# A helical minibinder for a PTS IIB subunit from Collinsella

Target, the lactose/cellobiose-specific IIB subunit of a Collinsella phosphotransferase system (PTS): MKNVTMLCAAGTSTHIFAVKVQEALDEQNAPVRVNAWSVAQAKEQGVDSELILLTPQVQFEAELVRALFPDKRVEVIDFNAFAAMDADAVVAQIKEALGL

Starting binder, 94 residues: SEAREELYRLKRRLARRFEELKEEARRRLSRNPEREEVNEKALNFFEVAMMNKYVRELERAAERGEDLQAVANRAEEEGKREMRRLLRRIEREQ

The two are predicted to dock like this:
């Protein structure tokens, strides 16, 4: 099981989208768990993750998050994918980052 | 620097504020769960569009030495106004 941390401003903005992404991963039997947290919780909640995804509204935090985890992959979810709740696009992004 | 720190602080303030507006709207719209996905797409677009616009405006104001607090205040007022417009549109479609 591989852990993915999705970061937003306050940890409440993305739960519906994160559920859709998880459902799409489960449909493909992907061994991935996605959890949503605020950027303020990144240091604590990103430790066990193999991939950290920032939602586009907190893209400006990417430098800080990369500094917290210099050995982890940190990526930003595409603006259009987030706005359209395109879970399949995010699943493709996750699978590419994790080599699945 | 003090200016760079203020810029980051204001970006965080706006990100939290737009997320709060979205959450409040989601609670109001939860009366109609059949439209949850359609409504959430509209709210997501609002959040990222407002944030994209006002991060750029803050950055431009910082480059020009302009009042960053004034930009942030306008962003919050526009966010409230645009959310009211969005909610009226969504509720007319129900």
């Amino acid at each position: 099981m591989k852990n993915v941390t999705m970061l937003c401003a306050a940890g409440t903005s993305t739960h519906i989208f994160a559920v859709k992404v998880q459902e799409a991963l489960d449909e493909q039997n992907a061994p991935v768990r996605v959890n949503a947290w605020s950027v303020a919780q990144a240091k604590e909640q990103g430790v066990d993750s193999e991939l950290i995804l920032l939602t586009p509204q907190v893209q400006f935090e990417a430098e800080l998050v990369r500094a917290l985890f210099p050995d982890k992959r940190v990526e930003v979810i595409d603006f259009n994918a987030f706005a359209a709740m395109d879970a399949d696009a995010v699943v493709a992004q996750i699978k590419e980052a994790l080599g699945l | 620097s003090e200016a760079r720190e203020e810029l980051y602080r204001l970006k965080r303030r706006l990100a939290r504020r737009f997320e709060e507006l979205k959450e409040e709207a989601r609670r109001r719209l939860s009366r109609n769960p059949e439209r949850e996905e359609v409504n959430e797409k509209a709210l997501n677009f609002f959040e990222v569009a407002m944030m994209n616009k006002y991060v750029r405006e803050l950055e431009r104001a910082a480059e020009r030495g302009e009042d960053l607090q004034a930009v942030a205040n306008r962003a919050e007022e526009e966010g409230k106004r645009e959310m009211r417009r969005l909610l009226r549109r969504i509720e007319r479609e129900q």

The site includes the target's Ala9 to Lys20 stretch, a patch around Gln57, Phe60 and Glu61, and a largely nonpolar surface from Phe79 to Met85. Binder helix 1 runs past the target's Phe60 and Ser13, while helix 2 reaches from Ile16 across Phe82 to Gln57.

All structures and effects here come from comparing computed models, and none is measured. Each candidate is built on the current lead, initially the starting binder, and compared with it. Replacements are always in the binder.

## Helix 2 along Ile16, Phe82 and Met85

The first candidate, Glu40 to Phe, is expected to be a weaker binder. Glu40 lies against the target's Ile16 and Met85, and the ring keeps both while reaching Ser13. However, the binder's Glu19 and Lys22 lose their hydrogen bonds to the Ser13 backbone. Although an aromatic ring suits nonpolar neighbours, this one may crowd helix 1.

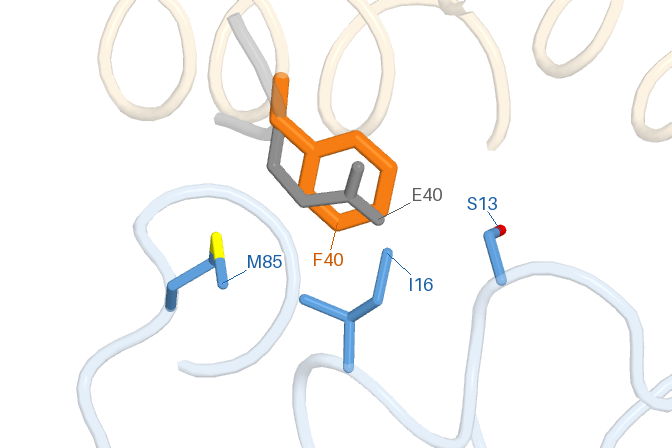
Glu40 to Phe beside target Ser13, Ile16 and Met85, with the old side chain gray, the new one orange and target residues blue. These views use one predicted model apiece and draw its polar contacts as dashes; the discussion ignores those that don't recur across predictions.

Glu40 to Asp, Asn44 to His and Glu47 to Asp together have a strongly negative predicted effect. Asp40 leaves the target's Met85 and only grazes Ile16. His44 keeps the hydrogen bond to the target's Phe82 backbone and adds Met85, while Asp47 still bonds to Gln57 but no longer packs against it. The shorter acids may lack reach, though no single replacement can be blamed.

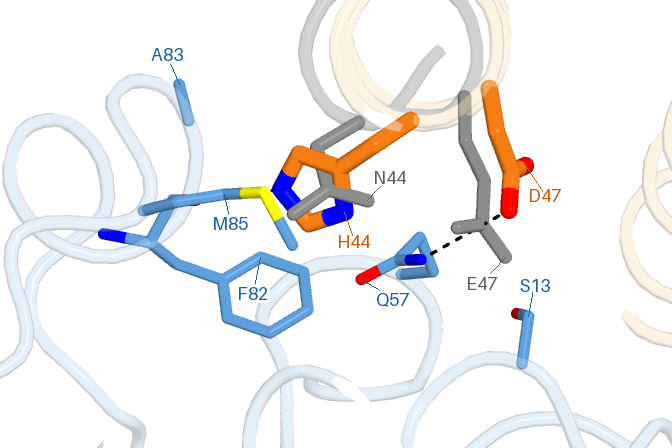
Asn44 to His and Glu47 to Asp near target Gln57, Phe82, Ala83 and Met85.

With Glu40 to Trp, the candidate is expected to be a much weaker binder. Like Phe, Trp adds the target's Ser13 to Ile16 and Met85, and again the binder's Glu19 and Lys22 lose contacts with that serine. The bigger ring fares worse, which suggests that space here is limited.

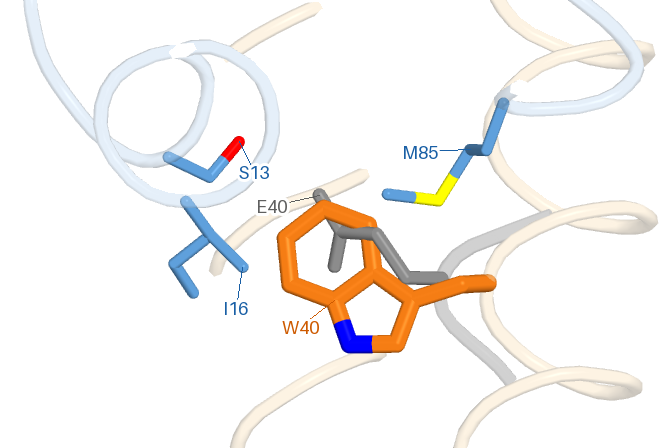
Glu40 to Trp with target Ser13, Ile16 and Met85.

## The Phe60 patch and the backbone contacts

Tyr8 to Leu is predicted to be helpful, and this candidate becomes the current lead. Both side chains rest on the target's Phe60, and farther along helix 1, Glu23 gains contact with the target's Ser13. A smaller nonpolar residue may let the helix settle more comfortably, but the contacts do not establish why.

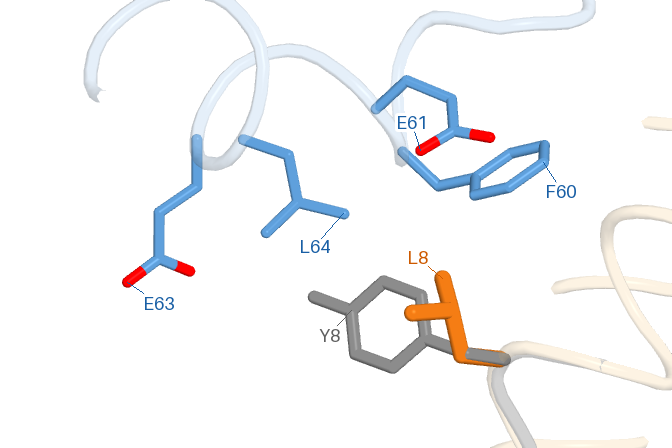
Tyr8 to Leu near target Phe60, Glu61 and Leu64.

For Asn44 to His alone, the predicted effect is strongly negative. Histidine retains the bond to the target's Phe82 backbone and trades Ala83 for Met85. Meanwhile the binder's Glu19 loses backbone hydrogen bonds to the target's Ala9, Ala10 and Ser13. The ring may shift the binder at a spot that fits the smaller amide.

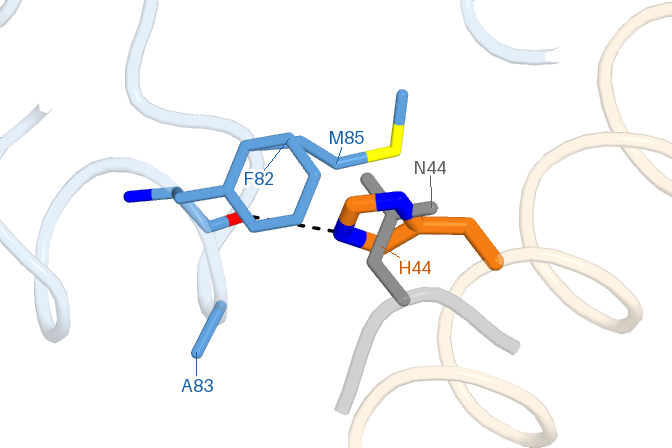
Asn44 to His beside target Phe82, Ala83 and Met85.

Arg26 to Leu is predicted to be very harmful. At this end of helix 1, arginine donates a hydrogen bond to the target's Ser13 backbone and lies against Ser13 and Ile16. Leucine is shorter, has no side-chain donor and hardly reaches Ser13. The binder's Lys22 and Glu23 form new hydrogen bonds nearby, apparently without making up the loss.

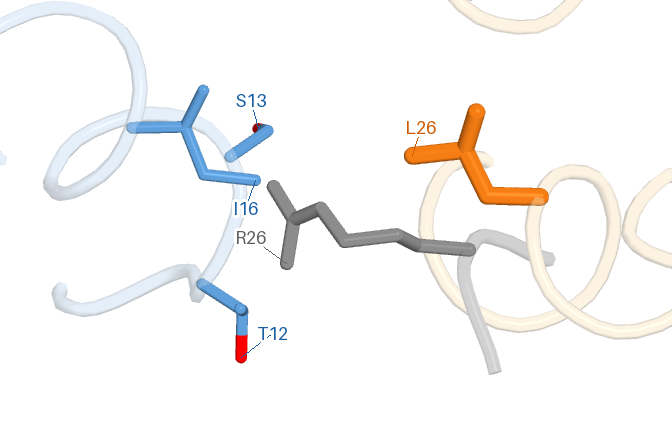
Arg26 to Leu with target Thr12, Ser13 and Ile16.

Lys11 to Phe is predicted to be harmless but brings no gain, so it is not kept. The ring meets the target's Phe60, as the lysine already does, while the binder's Leu8 loses touch with it and Glu23 loses contacts with the target's Thr12 and Ser13. Lysine's hydrocarbon stem may supply all the packing that is useful here.

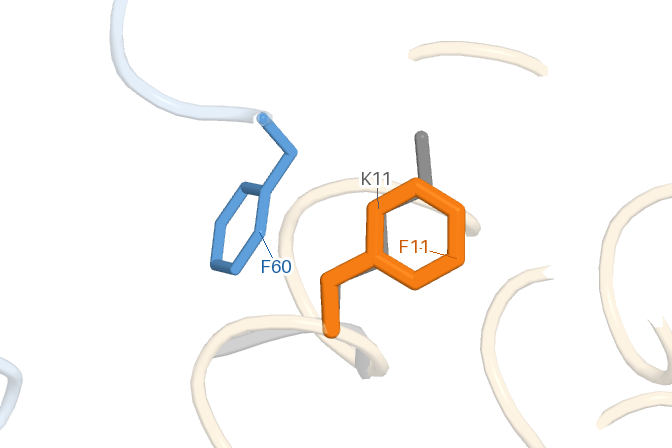
Lys11 to Phe next to target Phe60.

A candidate combining Lys11 to Met, Glu40 to Trp and Asn44 to Phe is expected to be a far weaker binder. Met11 stays on the target's Phe60, and Trp40 leaves Ile16 to bond with the Phe82 backbone. Phe44 gives up that bond and spreads across the target's Pro56, Gln57, Phe79, Phe82 and Ala83. Broader contact need not mean a better fit, and Trp40, already unfavorable alone, could account for much of the drop.

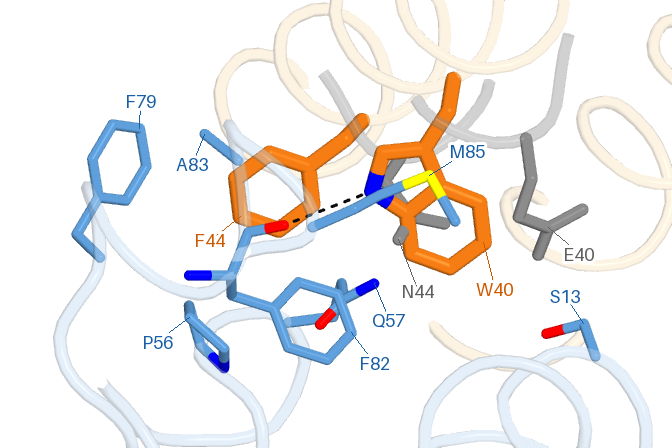
Asn44 to Phe and Glu40 to Trp near target Gln57, Phe79, Phe82, Ala83 and Met85.

The predicted effect of Ala15 to Gly is negative. In the current lead, this helix 1 methyl group touches the target's Phe60. Glycine only brushes the target's Ala9, and the binder's Met51 also comes away from Phe60. Lost packing and glycine's tendency to loosen helices are both plausible causes.

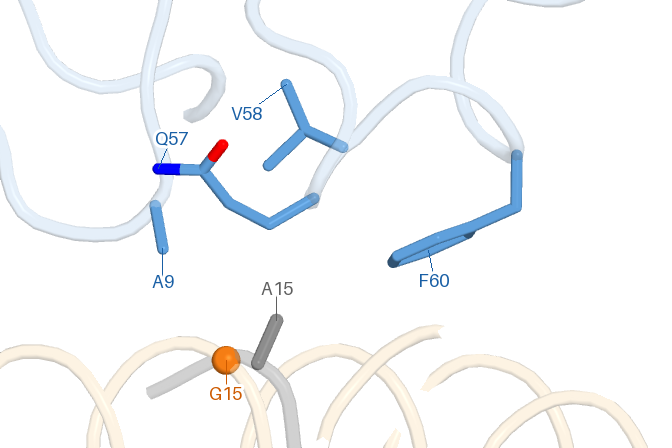
Ala15 to Gly near target Ala9, Gln57 and Phe60.

## The Ala83 surface and the Ala9 to Ser13 segment

Glu37 to Ala, Glu40 to Asp and Phe45 to Tyr are jointly predicted to be very harmful. Ala37 cannot form the salt bridge with the target's Lys20, and Asp40 leaves Ile16 and scarcely meets Met85. Tyr45 adds the target's Phe79 to its Ala83 contact. The loosened start of helix 2 probably outweighs that addition.

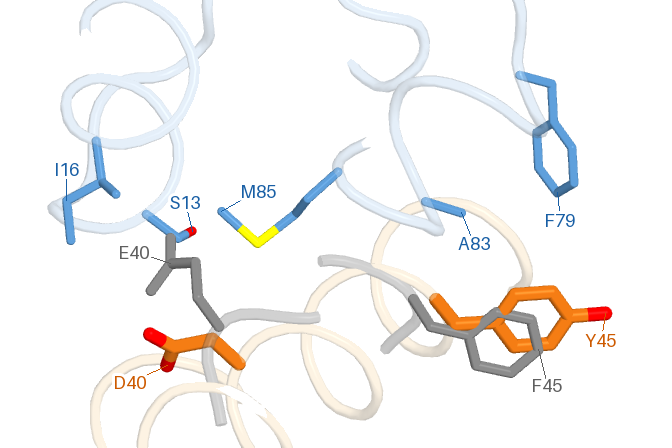
Glu40 to Asp and Phe45 to Tyr with target Ile16, Phe79, Ala83 and Met85.

The candidate with Glu19 to Ala, Phe45 to Arg and Asn52 to Ala is expected to be a stronger binder, and all three replacements pass into the current lead. Glu19 hydrogen-bonds to the backbone of the target's Ala9, Ala10, Gly11 and Ser13, whereas Ala19 makes only glancing contact. Arg45 rests on the target's Ala83 as Phe did, and position 52 remains at the fringe of the target's Phe79.

The contacts do not explain the gain. Burying a carboxylate means stripping away its water, which may offset its hydrogen bonds, but the credit cannot be assigned to one replacement. The Glu19 bonds are evidently dispensable in this combination, so their loss in earlier candidates may be a symptom of a shifted binder.

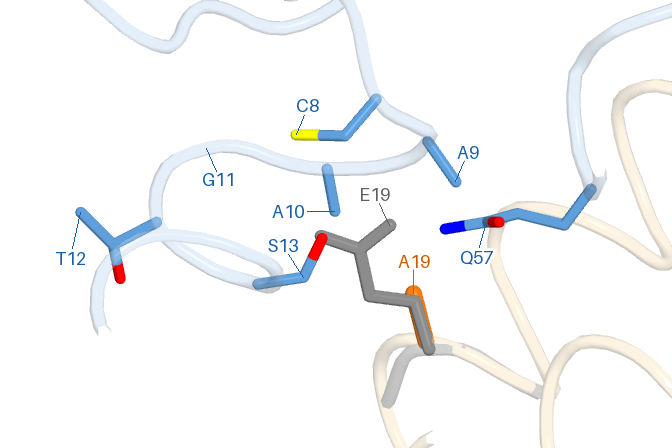
Glu19 to Ala facing target Ala9, Ala10, Gly11, Thr12 and Ser13.

## Around Gln57, Phe82 and Ser13

Making Lys11 to Leu, Met51 to Phe and Ile90 to Leu together has a negative predicted effect. Leu11 keeps the target's Phe60, Phe51 keeps Gln57 and Phe60, and position 90 in helix 3 stays out of the interface. Yet the binder's Leu8 and Ala15 lose Phe60, and its Val48 loses Gln57. A rigid ring may fit this shared space less well than flexible methionine, though it is not tested alone.

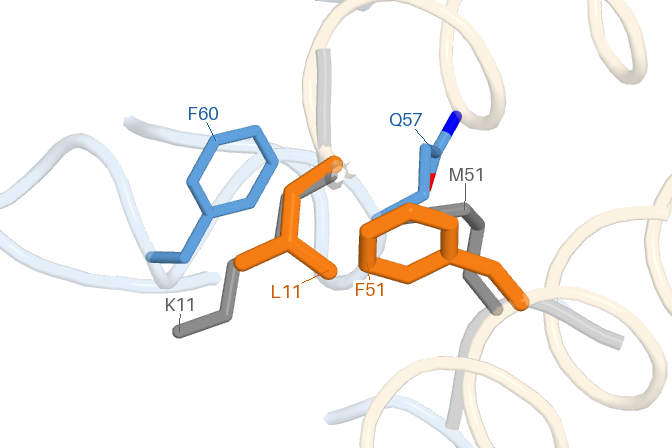
Met51 to Phe and Lys11 to Leu beside target Gln57 and Phe60.

Lys11 to Leu, Lys22 to Glu and Glu47 to Asp give a candidate expected to be a much weaker binder. Lys22 donates a hydrogen bond to the target's Ser13 backbone, while Glu22 bonds to the serine's side chain instead. The binder's Glu23 also loses its backbone bond there. Leu11 and Asp47 keep their partners, but the binder's Leu8 and Ala15 again leave the target's Phe60. The charge reversal is a plausible culprit, since a carboxylate cannot donate to a backbone carbonyl.

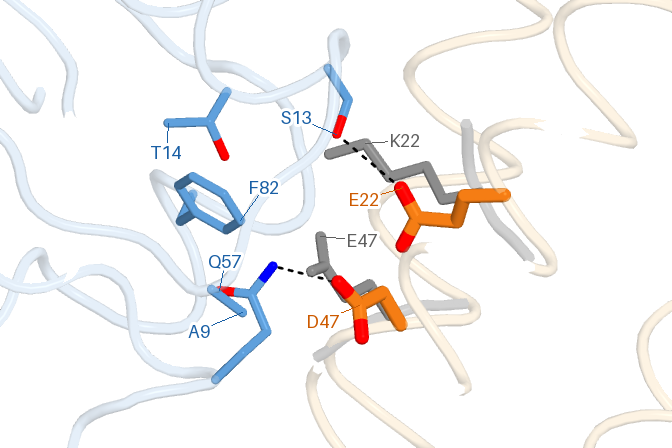
Glu47 to Asp and Lys22 to Glu with target Ser13, Thr14 and Gln57.

Asn44 to His, now on the updated lead, is again predicted to be very harmful. Here Asn44 simply packs against the target's Phe82, and histidine adds a backbone bond to it along with contacts to Ala83 and Met85. In exchange, the binder's Glu40, Lys41 and Arg45 lose the target's Met85, Ala84 and Ala83, respectively. The ring seems to gain contacts at its neighbours' expense.

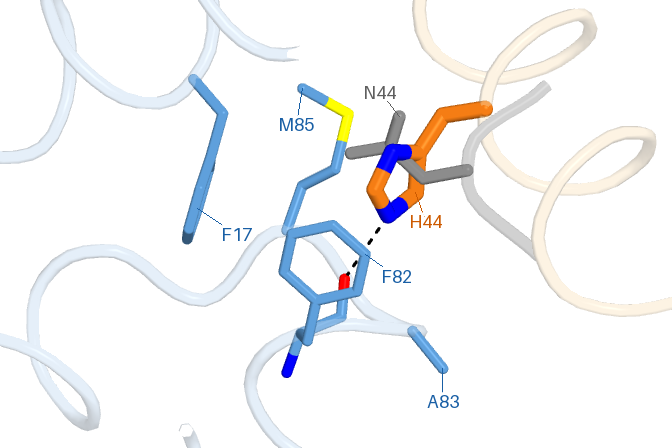
Asn44 to His near target Phe17, Phe82, Ala83 and Met85.

Glu23 to Asp has a neutral predicted effect, and the current lead stands. The shorter acid still touches the target's Ser13 and swaps a bond to its backbone for one to Thr12. With alternative partners so close, either length appears to serve.

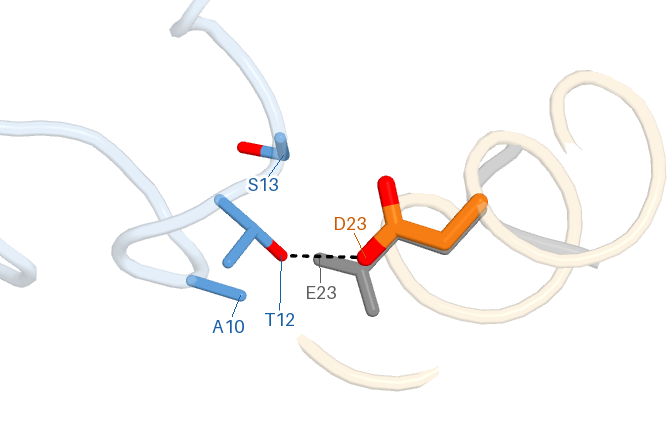
Glu23 to Asp beside target Ala10, Thr12 and Ser13.

## The Glu61 and Lys20 ends of the site

For Arg12 to Lys, Glu37 to Val and Met51 to Tyr, the combined predicted effect is strongly negative. Lys12 preserves the salt bridge to the target's Glu61, but Val37 forfeits the one to Lys20. Tyr51 adds a bond to the target's Gln57 backbone, while the binder's Ala15 loses Phe60 and its Val48 loses Pro56. The missing charge pair and the ring at position 51 may both contribute.

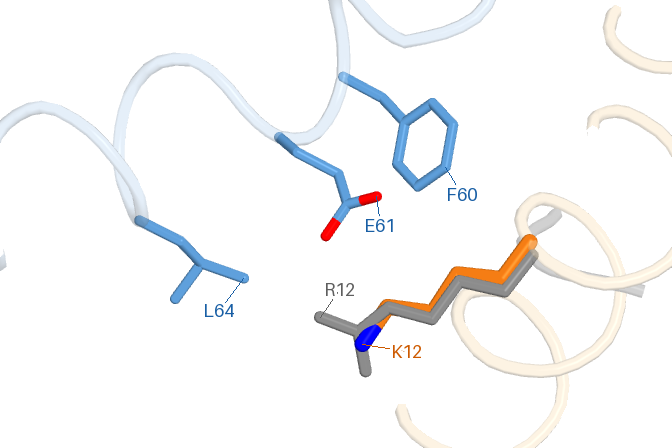
Arg12 to Lys with target Phe60, Glu61 and Leu64.

The combination of Lys11 to Arg, Arg12 to Asn and Glu36 to Ser is predicted to be very harmful. Arg11 remains on the target's Phe60, but Asn12 offers Glu61 a neutral hydrogen bond in place of a salt bridge. Ser36 no longer reaches the target's Ile16, and the binder's Glu37 stops packing against Lys20. Both ends of the interface appear to slacken.

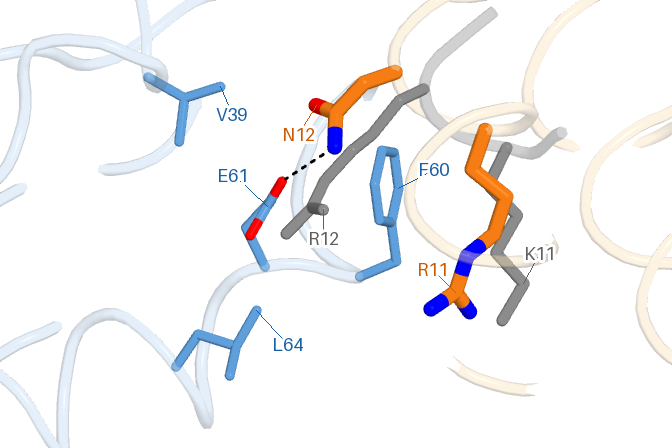
Arg12 to Asn and Lys11 to Arg near target Phe60, Glu61 and Leu64.

Leu8 to Ala is predicted to be harmless, without improving on the current lead, which keeps Leu. Alanine makes only faint contact with the target's Phe60, and no other contacts change. This suggests that the earlier gain at position 8 owes more to removing tyrosine than to leucine's packing.

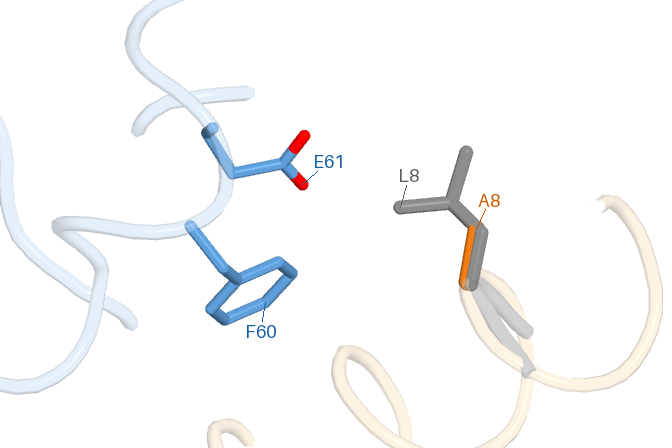
Leu8 to Ala beside target Phe60 and Glu61.

With Glu37 to Asp, Glu40 to Asp and Glu47 to Asp, the candidate is expected to be a weaker binder. Asp37 keeps the salt bridge to the target's Lys20 but loses the packing, Asp40 leaves Ile16, and Asp47 holds on to Gln57. The binder's Lys22 and Arg26 also lose their bonds to the target's Ser13 backbone. As every charge is preserved, the cause may be shorter reach or aspartate's poorer fit in a helix.

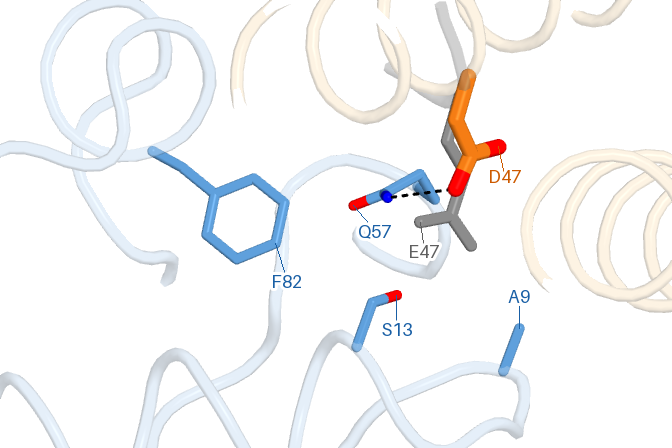
Glu47 to Asp near target Ser13, Gln57 and Phe82.

## The whole interface

The best design carries Tyr8 to Leu, Glu19 to Ala, Phe45 to Arg and Asn52 to Ala. It is expected to be a stronger binder than the starting sequence, and its interface is modelled with confidence.

Final binder: SEAREELLRLKRRLARRFAELKEEARRRLSRNPEREEVNEKALNRFEVAMMAKYVRELERAAERGEDLQAVANRAEEEGKREMRRLLRRIEREQ

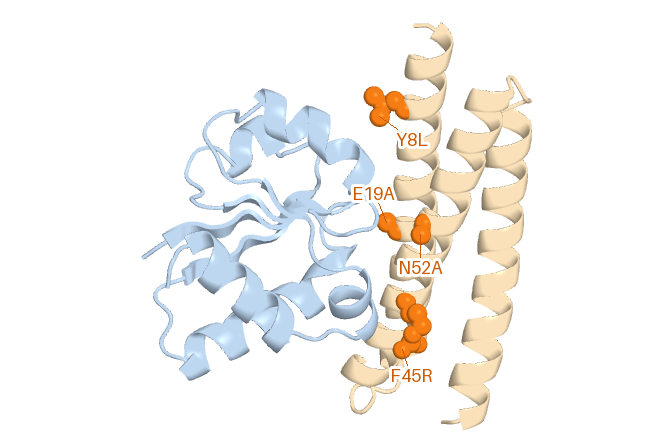
The final complex, with the target pale blue, the binder pale orange and side chains that differ from the start as orange spheres.

Around the target's Phe60, the predictions favor modest nonpolar packing from the binder's Ala15, Met51 and the stem of Lys11, with Leu or Ala at position 8. Phe is tolerated at position 11 but adds nothing. At the target's Ser13 backbone they favor long hydrogen-bond donors, most clearly Arg26 and probably Lys22. Position 23 accepts either acid, and Ala19 is favored in company with Arg45 and Ala52.

Along helix 2, the favored pattern is Glu40 over the target's Ile16 and Met85, compact Asn44 against Phe82, and Glu47 bonded to Gln57. Val48, never varied, packs against the target's Pro56, Gln57, Phe79 and Phe82. Salt bridges from the binder's Arg12 to Glu61 and from its Glu37 to Lys20 appear worth keeping, although both are changed only in combinations.

The predictions argue against rings at binder positions 40 and 44, Gly at 15 and Leu at 26. Less certainly, they disfavor rings at 51 and shortening the helix 2 glutamates. Across the site, they favor side chains that reach their partners without displacing their neighbours.